Side-chain replacements in a nanobody against an Fe-S cluster protein

The target was an Fe-S cluster protein, or possibly one domain of it, from a Candidatus Magasanikbacteria bacterium. The site was mostly helical, with acidic residues lying beside aromatic and aliphatic ones.

Target sequence: MDDILYKEYILELHRNPLHKKVVPNAQMEAKEVNTSCGDEISVQIYSNTQGVIEDIGHQGQGCAISQAAVSLLTDFCLGKSVREVVNITDEEMVTMLGIHISYARKNCALLGLKALQHAITNTTI

Starting nanobody sequence: DVQLQESGGGLVQAGGSLRLSCAASGSLLSMITVGWWRQAPGKEREFVARIIGGALTDLADSVKGRFTISIDSAENTLALQMNRLKPEDTAVYYCFARLFRDYWGQGTQVTVSS

Residues were numbered sequentially along each chain, without an antibody numbering scheme. All structures and changes in binding described here were computed, and none was measured.

In the starting model, the binder's I32 in CDR1 lay against target Y9 and L13. In CDR2, R50, I52, L56 and D58 covered target F76, T95 and M96, and D58 formed a salt bridge with target K80. In CDR3, R98 paired with target D75, L99 rested on target Y9, and F100 lay across target E8 and E12. Framework residues D61 and K64 sat near target E84. Each candidate carried one replacement in the binder and was compared with the reference, meaning the best design up to that point.

The first candidate carried G53S, in CDR2. After this replacement, the predicted affinity for the target was about the same. Glycine had only grazed target T95, M96 and G98, whereas serine leaned on target Y9 and hydrogen-bonded to the backbone of M96. The binder's R50 also picked up a salt bridge with target D75. These additions brought no net gain, and the starting design remained the reference.

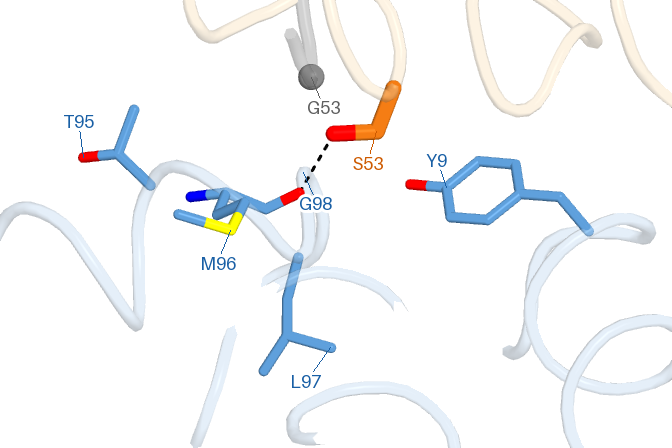
G53S near target Y9, T95, M96 and G98, with the old side chain in gray, the new one in orange and target residues in blue. Throughout, dashed lines are the polar contacts of just the one model drawn; the text counts only contacts that most of the models share.

With F100R in CDR3, the complex was predicted to be more stable. Phenylalanine had set an uncharged ring against target E8 and E12. Arginine formed salt bridges with these glutamates and still lay along E12, while the backbone of binder G53 gained a hydrogen bond to target Y9. The charge match probably outweighed the cost of approaching the target's positive R15. This candidate became the reference.

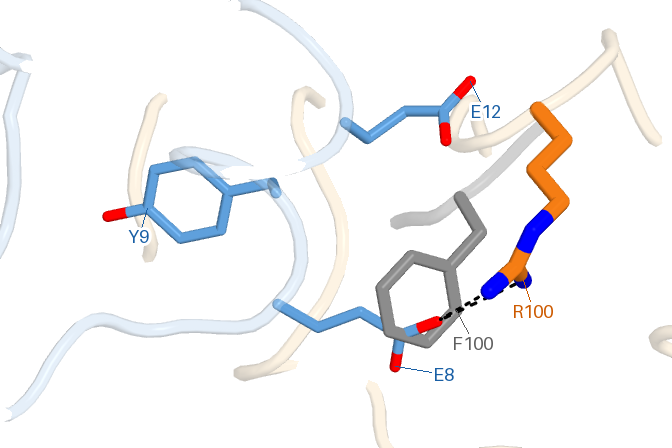
F100R beside target E8, Y9 and E12.

R100Y rendered the modelled binder far less sticky toward the target. Tyrosine kept contact with target E12, but the salt bridges to E8 and E12 disappeared. A neutral ring, even with a hydroxyl, was apparently a poor substitute for a positive charge here, and R100 stayed.

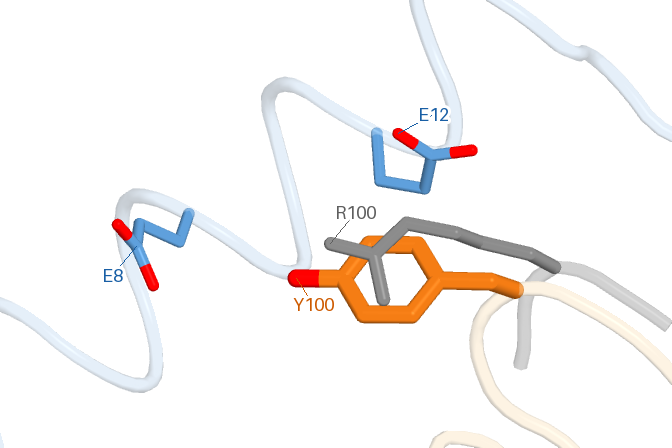
R100Y beside target E8 and E12.

After R100L, the predicted affinity was lower. Leucine touched target E8 and E12 but could not pair with their charges. Elsewhere, binder G53 and L99 lost their contacts with target Y9, and binder L56 lost target T95, suggesting that the disturbance spread beyond the replaced residue. The reference was unchanged.

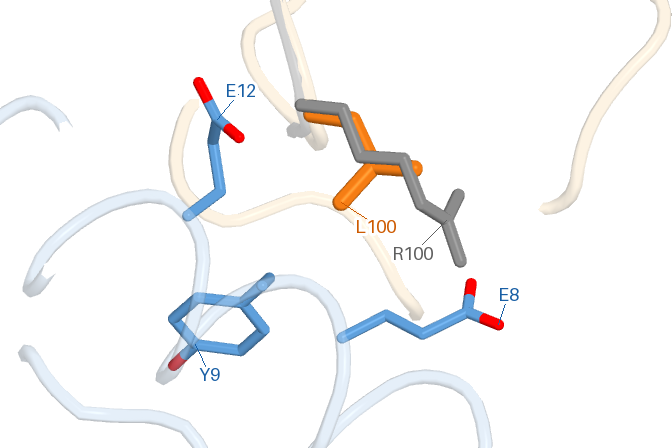
R100L near target E8, Y9 and E12, with the old binder laid onto the new pose.

With G53W, the complex was expected to be far less stable. The glycine backbone had been hydrogen-bonded to target Y9, but the tryptophan candidate could not be placed reliably on the target, so its contacts were unknown. The large ring may simply not have fitted where the loop ran close to the surface. G53 was kept.

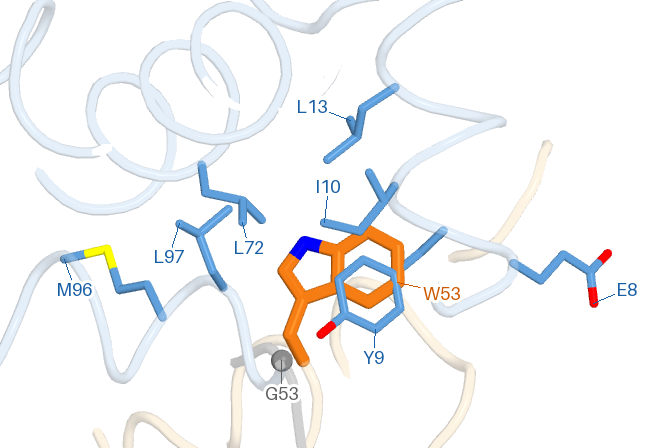
G53W laid onto the earlier design's pose, among target Y9, I10, L13, L72 and M96.

R100H made the binder less sticky in the prediction. Histidine rested against target E12 without arginine's salt bridges, and the hydrogen bond from binder G53 to target Y9 was lost. Histidine is mostly uncharged near neutral pH, which probably left it a weak partner for the glutamates. It was not carried forward.

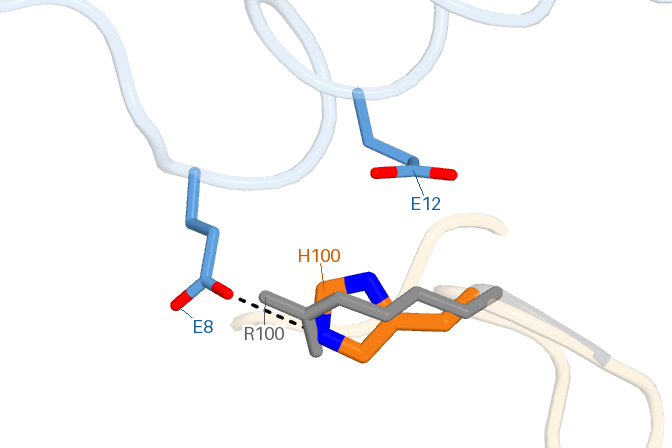
R100H beside target E8 and E12.

After G53M, the computed affinity was far lower. In place of glycine's backbone hydrogen bond to target Y9 there was no dependable arrangement of the complex to inspect. Methionine is flexible and slimmer than tryptophan, so the result suggested a general shortage of room at this position. The reference stood.

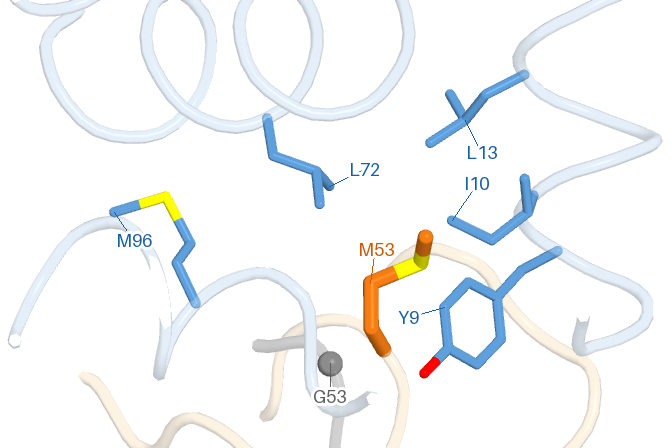
G53M among target Y9, I10, L13, L72 and M96.

With I32F in CDR1, the modelled complex was less stable. Phenylalanine kept isoleucine's contacts with target Y9 and L13 and also reached L18 and L72, but binder G53 lost its hydrogen bond to Y9. The ring may have nudged the neighbouring loop out of place. Touching more hydrophobic surface had not meant a better fit, and I32 was retained.

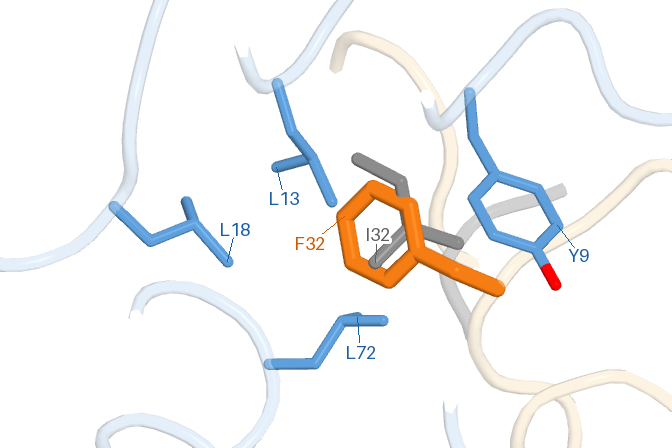
I32F among target Y9, L13, L18 and L72.

I52Y, in CDR2, rendered the modelled binder far stickier toward the target. Isoleucine had touched target F76 and M96. Tyrosine kept these, extended to L72 and D75, and hydrogen-bonded to D75. Binder I32 also reached target L18 and binder L56 reached target E92, although the bond from binder G53 to target Y9 was lost. Tyrosine seemed suited to a hydrophobic patch with an acidic rim, offering a ring for the patch and a hydroxyl for the rim. The new reference carried F100R and I52Y.

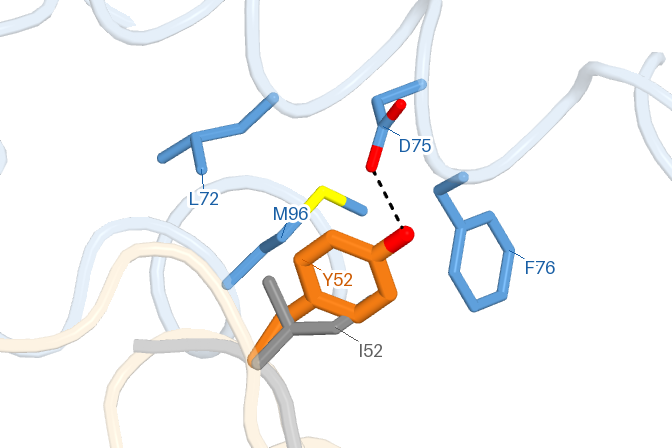
I52Y among target L72, D75, F76 and M96.

After G53A, the predicted affinity was lower. In the new reference, G53 made a backbone-to-backbone hydrogen bond with target M96, and alanine traded this for contact with target Y9. Binder A55 gained target T95, but binder I32, R50 and L56 lost their links to target L18, the F76 backbone and E92, respectively. Even a methyl group appeared to shift the loop. The similarly small serine may have been tolerated earlier because it could bond to M96 itself, though it was tried in a different reference. Glycine stayed.

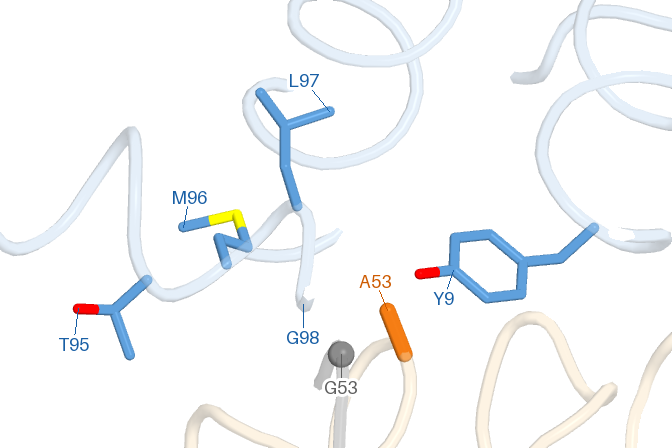
G53A near target Y9, T95, M96 and G98.

With R100K, the complex was predicted to be about as stable as before. Lysine lay along target E12 and near R15, without showing arginine's salt bridges to E8 and E12. Since it nonetheless held its own, a positive charge near the glutamates probably mattered more than one exact pairing. The reference kept R100.

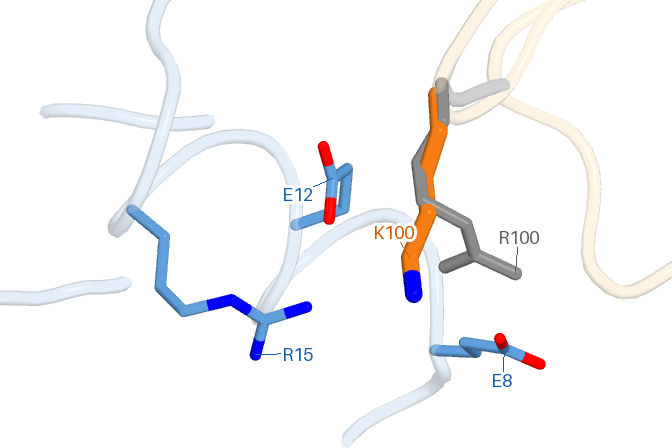
R100K beside target E8, E12 and R15.

R100L, now tried alongside Y52, left the modelled binder far less sticky. Leucine touched target E12 but gave up the salt bridges, and the adjacent binder L99 lost contact with target E8 and E12. The improved CDR2 had evidently not made the charge in CDR3 dispensable, and the reference was unchanged.

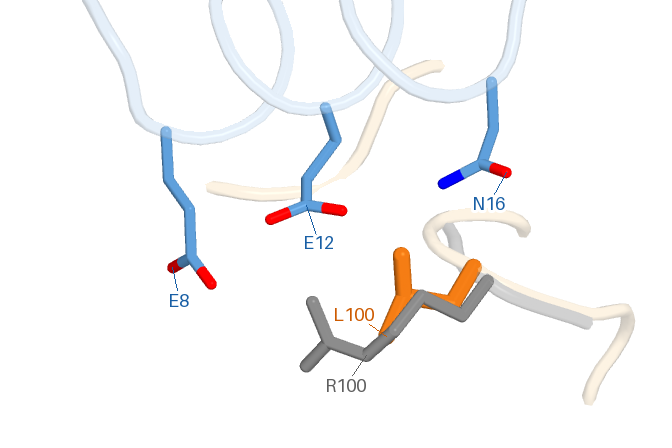
R100L near target E8, E12 and N16.

After Y52R, the predicted affinity was far lower. Tyrosine had spanned target L72, D75, F76 and M96, whereas the arginine candidate yielded no trustworthy placement. Arginine could in principle have paired with D75, but it presumably suited the hydrophobic surroundings poorly. Y52 was kept.

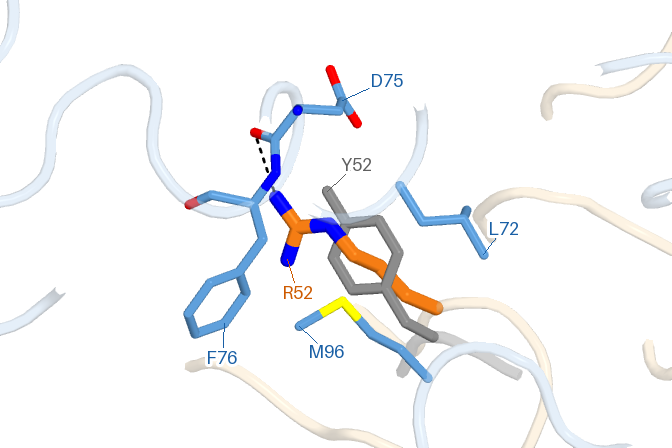
Y52R among target L72, D75, F76 and M96.

With R50K in CDR2, the complex was expected to be less stable. Arginine had hydrogen-bonded to the backbone of target F76, despite sitting near the positive K80. Lysine instead formed a salt bridge with target D75, while binder R98 lost its own bridge to D75 and binder I32 lost target L18. The new pairing may merely have displaced an existing one. R50 stayed.

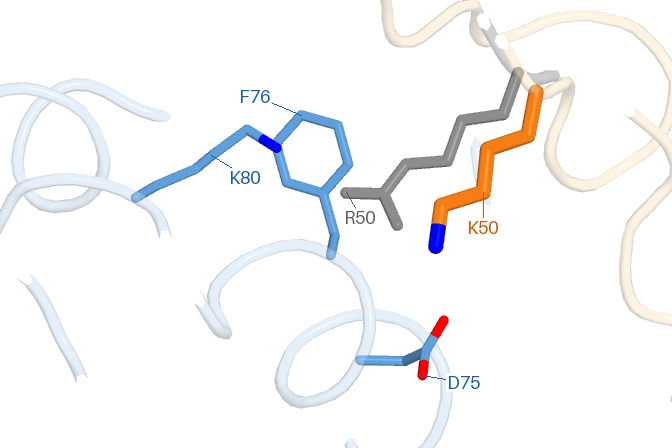
R50K near target D75, F76 and K80.

L56F, also in CDR2, made the binder stickier in the prediction. Phenylalanine touched the same target residues as leucine, namely F76, E92, T95 and M96, and binder I32 lost contact with target L18. The contacts alone did not explain the gain, although a broad, flat ring may have covered this surface more closely. L56F joined F100R and I52Y in the reference.

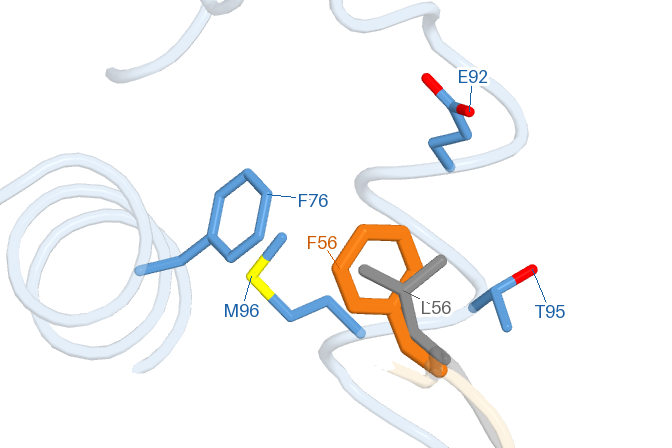
L56F against target F76, E92, T95 and M96.

After R50H, the computed affinity was lower. In this reference, arginine's only notable feature at the interface was its closeness to the like charge of target K80, and histidine made no lasting contact with the target. Removing a repulsion might have been expected to help, so the contacts left the loss unexplained. R50 was again retained.

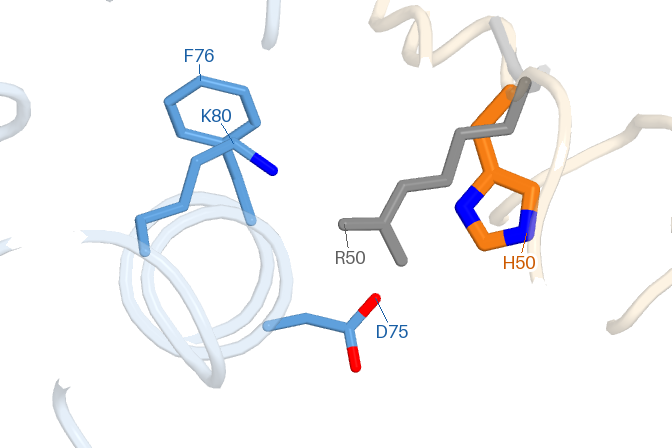
R50H near target D75, F76 and K80.

With S30T in CDR1, the modelled complex was about as stable as before. Serine and threonine each only brushed target E8 and Y9, so the added methyl group probably had little to engage at this edge of the interface. The reference was unchanged.

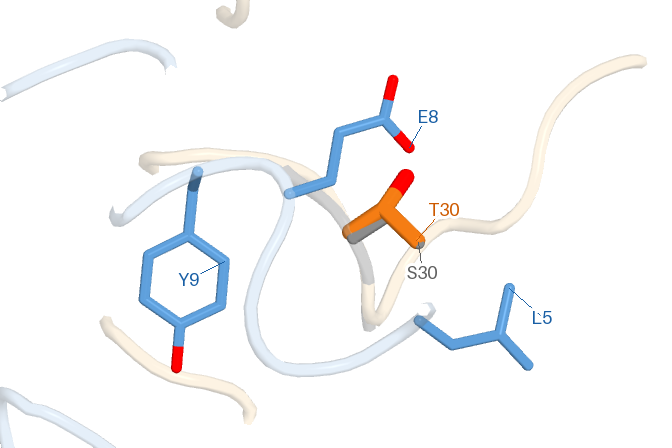
S30T near target L5, E8 and Y9.

Y52Q rendered the modelled binder far less sticky toward the target. Glutamine only skimmed target L72, D75, F76 and M96, where tyrosine had fitted closely, and the hydrogen bond to D75 was gone. A new contact between binder R98 and target L18 did not compensate. A polar tip without the ring appeared insufficient, and Y52 stayed.

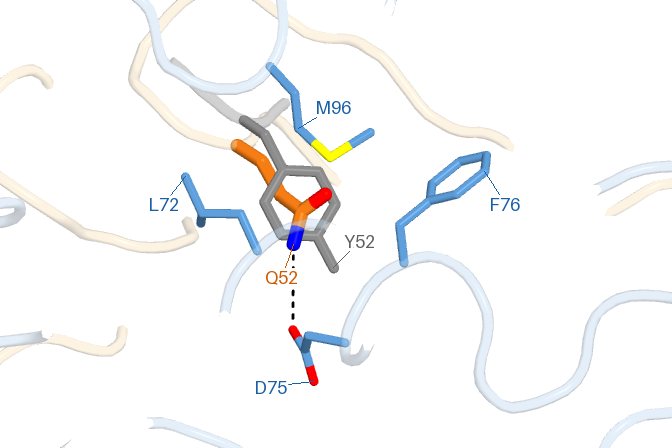
Y52Q among target L72, D75, F76 and M96.

The best design overall carried I52Y, L56F and F100R. It was predicted to bind far better than the starting nanobody, and its interface was modelled with confidence.

Final nanobody sequence: DVQLQESGGGLVQAGGSLRLSCAASGSLLSMITVGWWRQAPGKEREFVARIYGGAFTDLADSVKGRFTISIDSAENTLALQMNRLKPEDTAVYYCFARLRRDYWGQGTQVTVSS

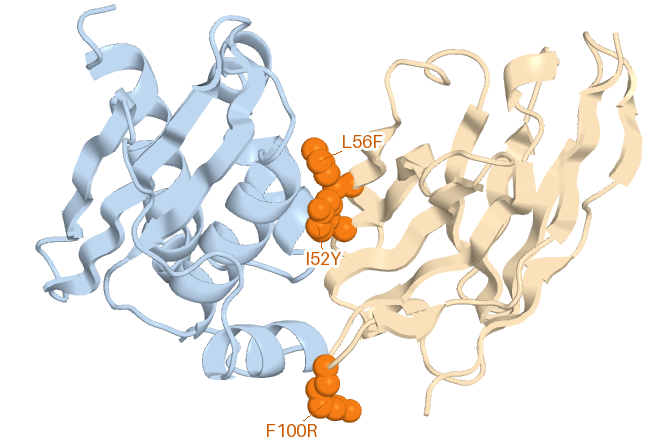
The whole final complex, with the target in pale blue, the binder in pale orange and the side chains that differ from the start as orange spheres.

Taken together, the predictions favored aromatic coverage of the target's F76 and M96 surface, combined with positive charge at its E8 and E12. Binder position 52 did best with tyrosine, whose ring met the hydrophobic patch while its hydroxyl could reach target D75. Position 56 favored phenylalanine over leucine on the adjoining surface toward target E92 and T95. Position 100 favored arginine, with lysine about equal.

Around these, the predictions favored keeping isoleucine at binder position 32, against target Y9 and L13, and arginine at 50, although the reason for the latter remained unclear. Position 53 favored glycine, with serine tolerated where it was tried, and position 30 accepted serine or threonine. Binder D58 and R98 paired with target K80 and D75, and binder L99 lay against target E8, Y9 and E12, but none of them was varied.

The predictions weighed most heavily against bulk at binder position 53, arginine or glutamine at 52, and uncharged side chains at 100. They also disfavored alanine at 53, phenylalanine at 32, and lysine or histidine at 50.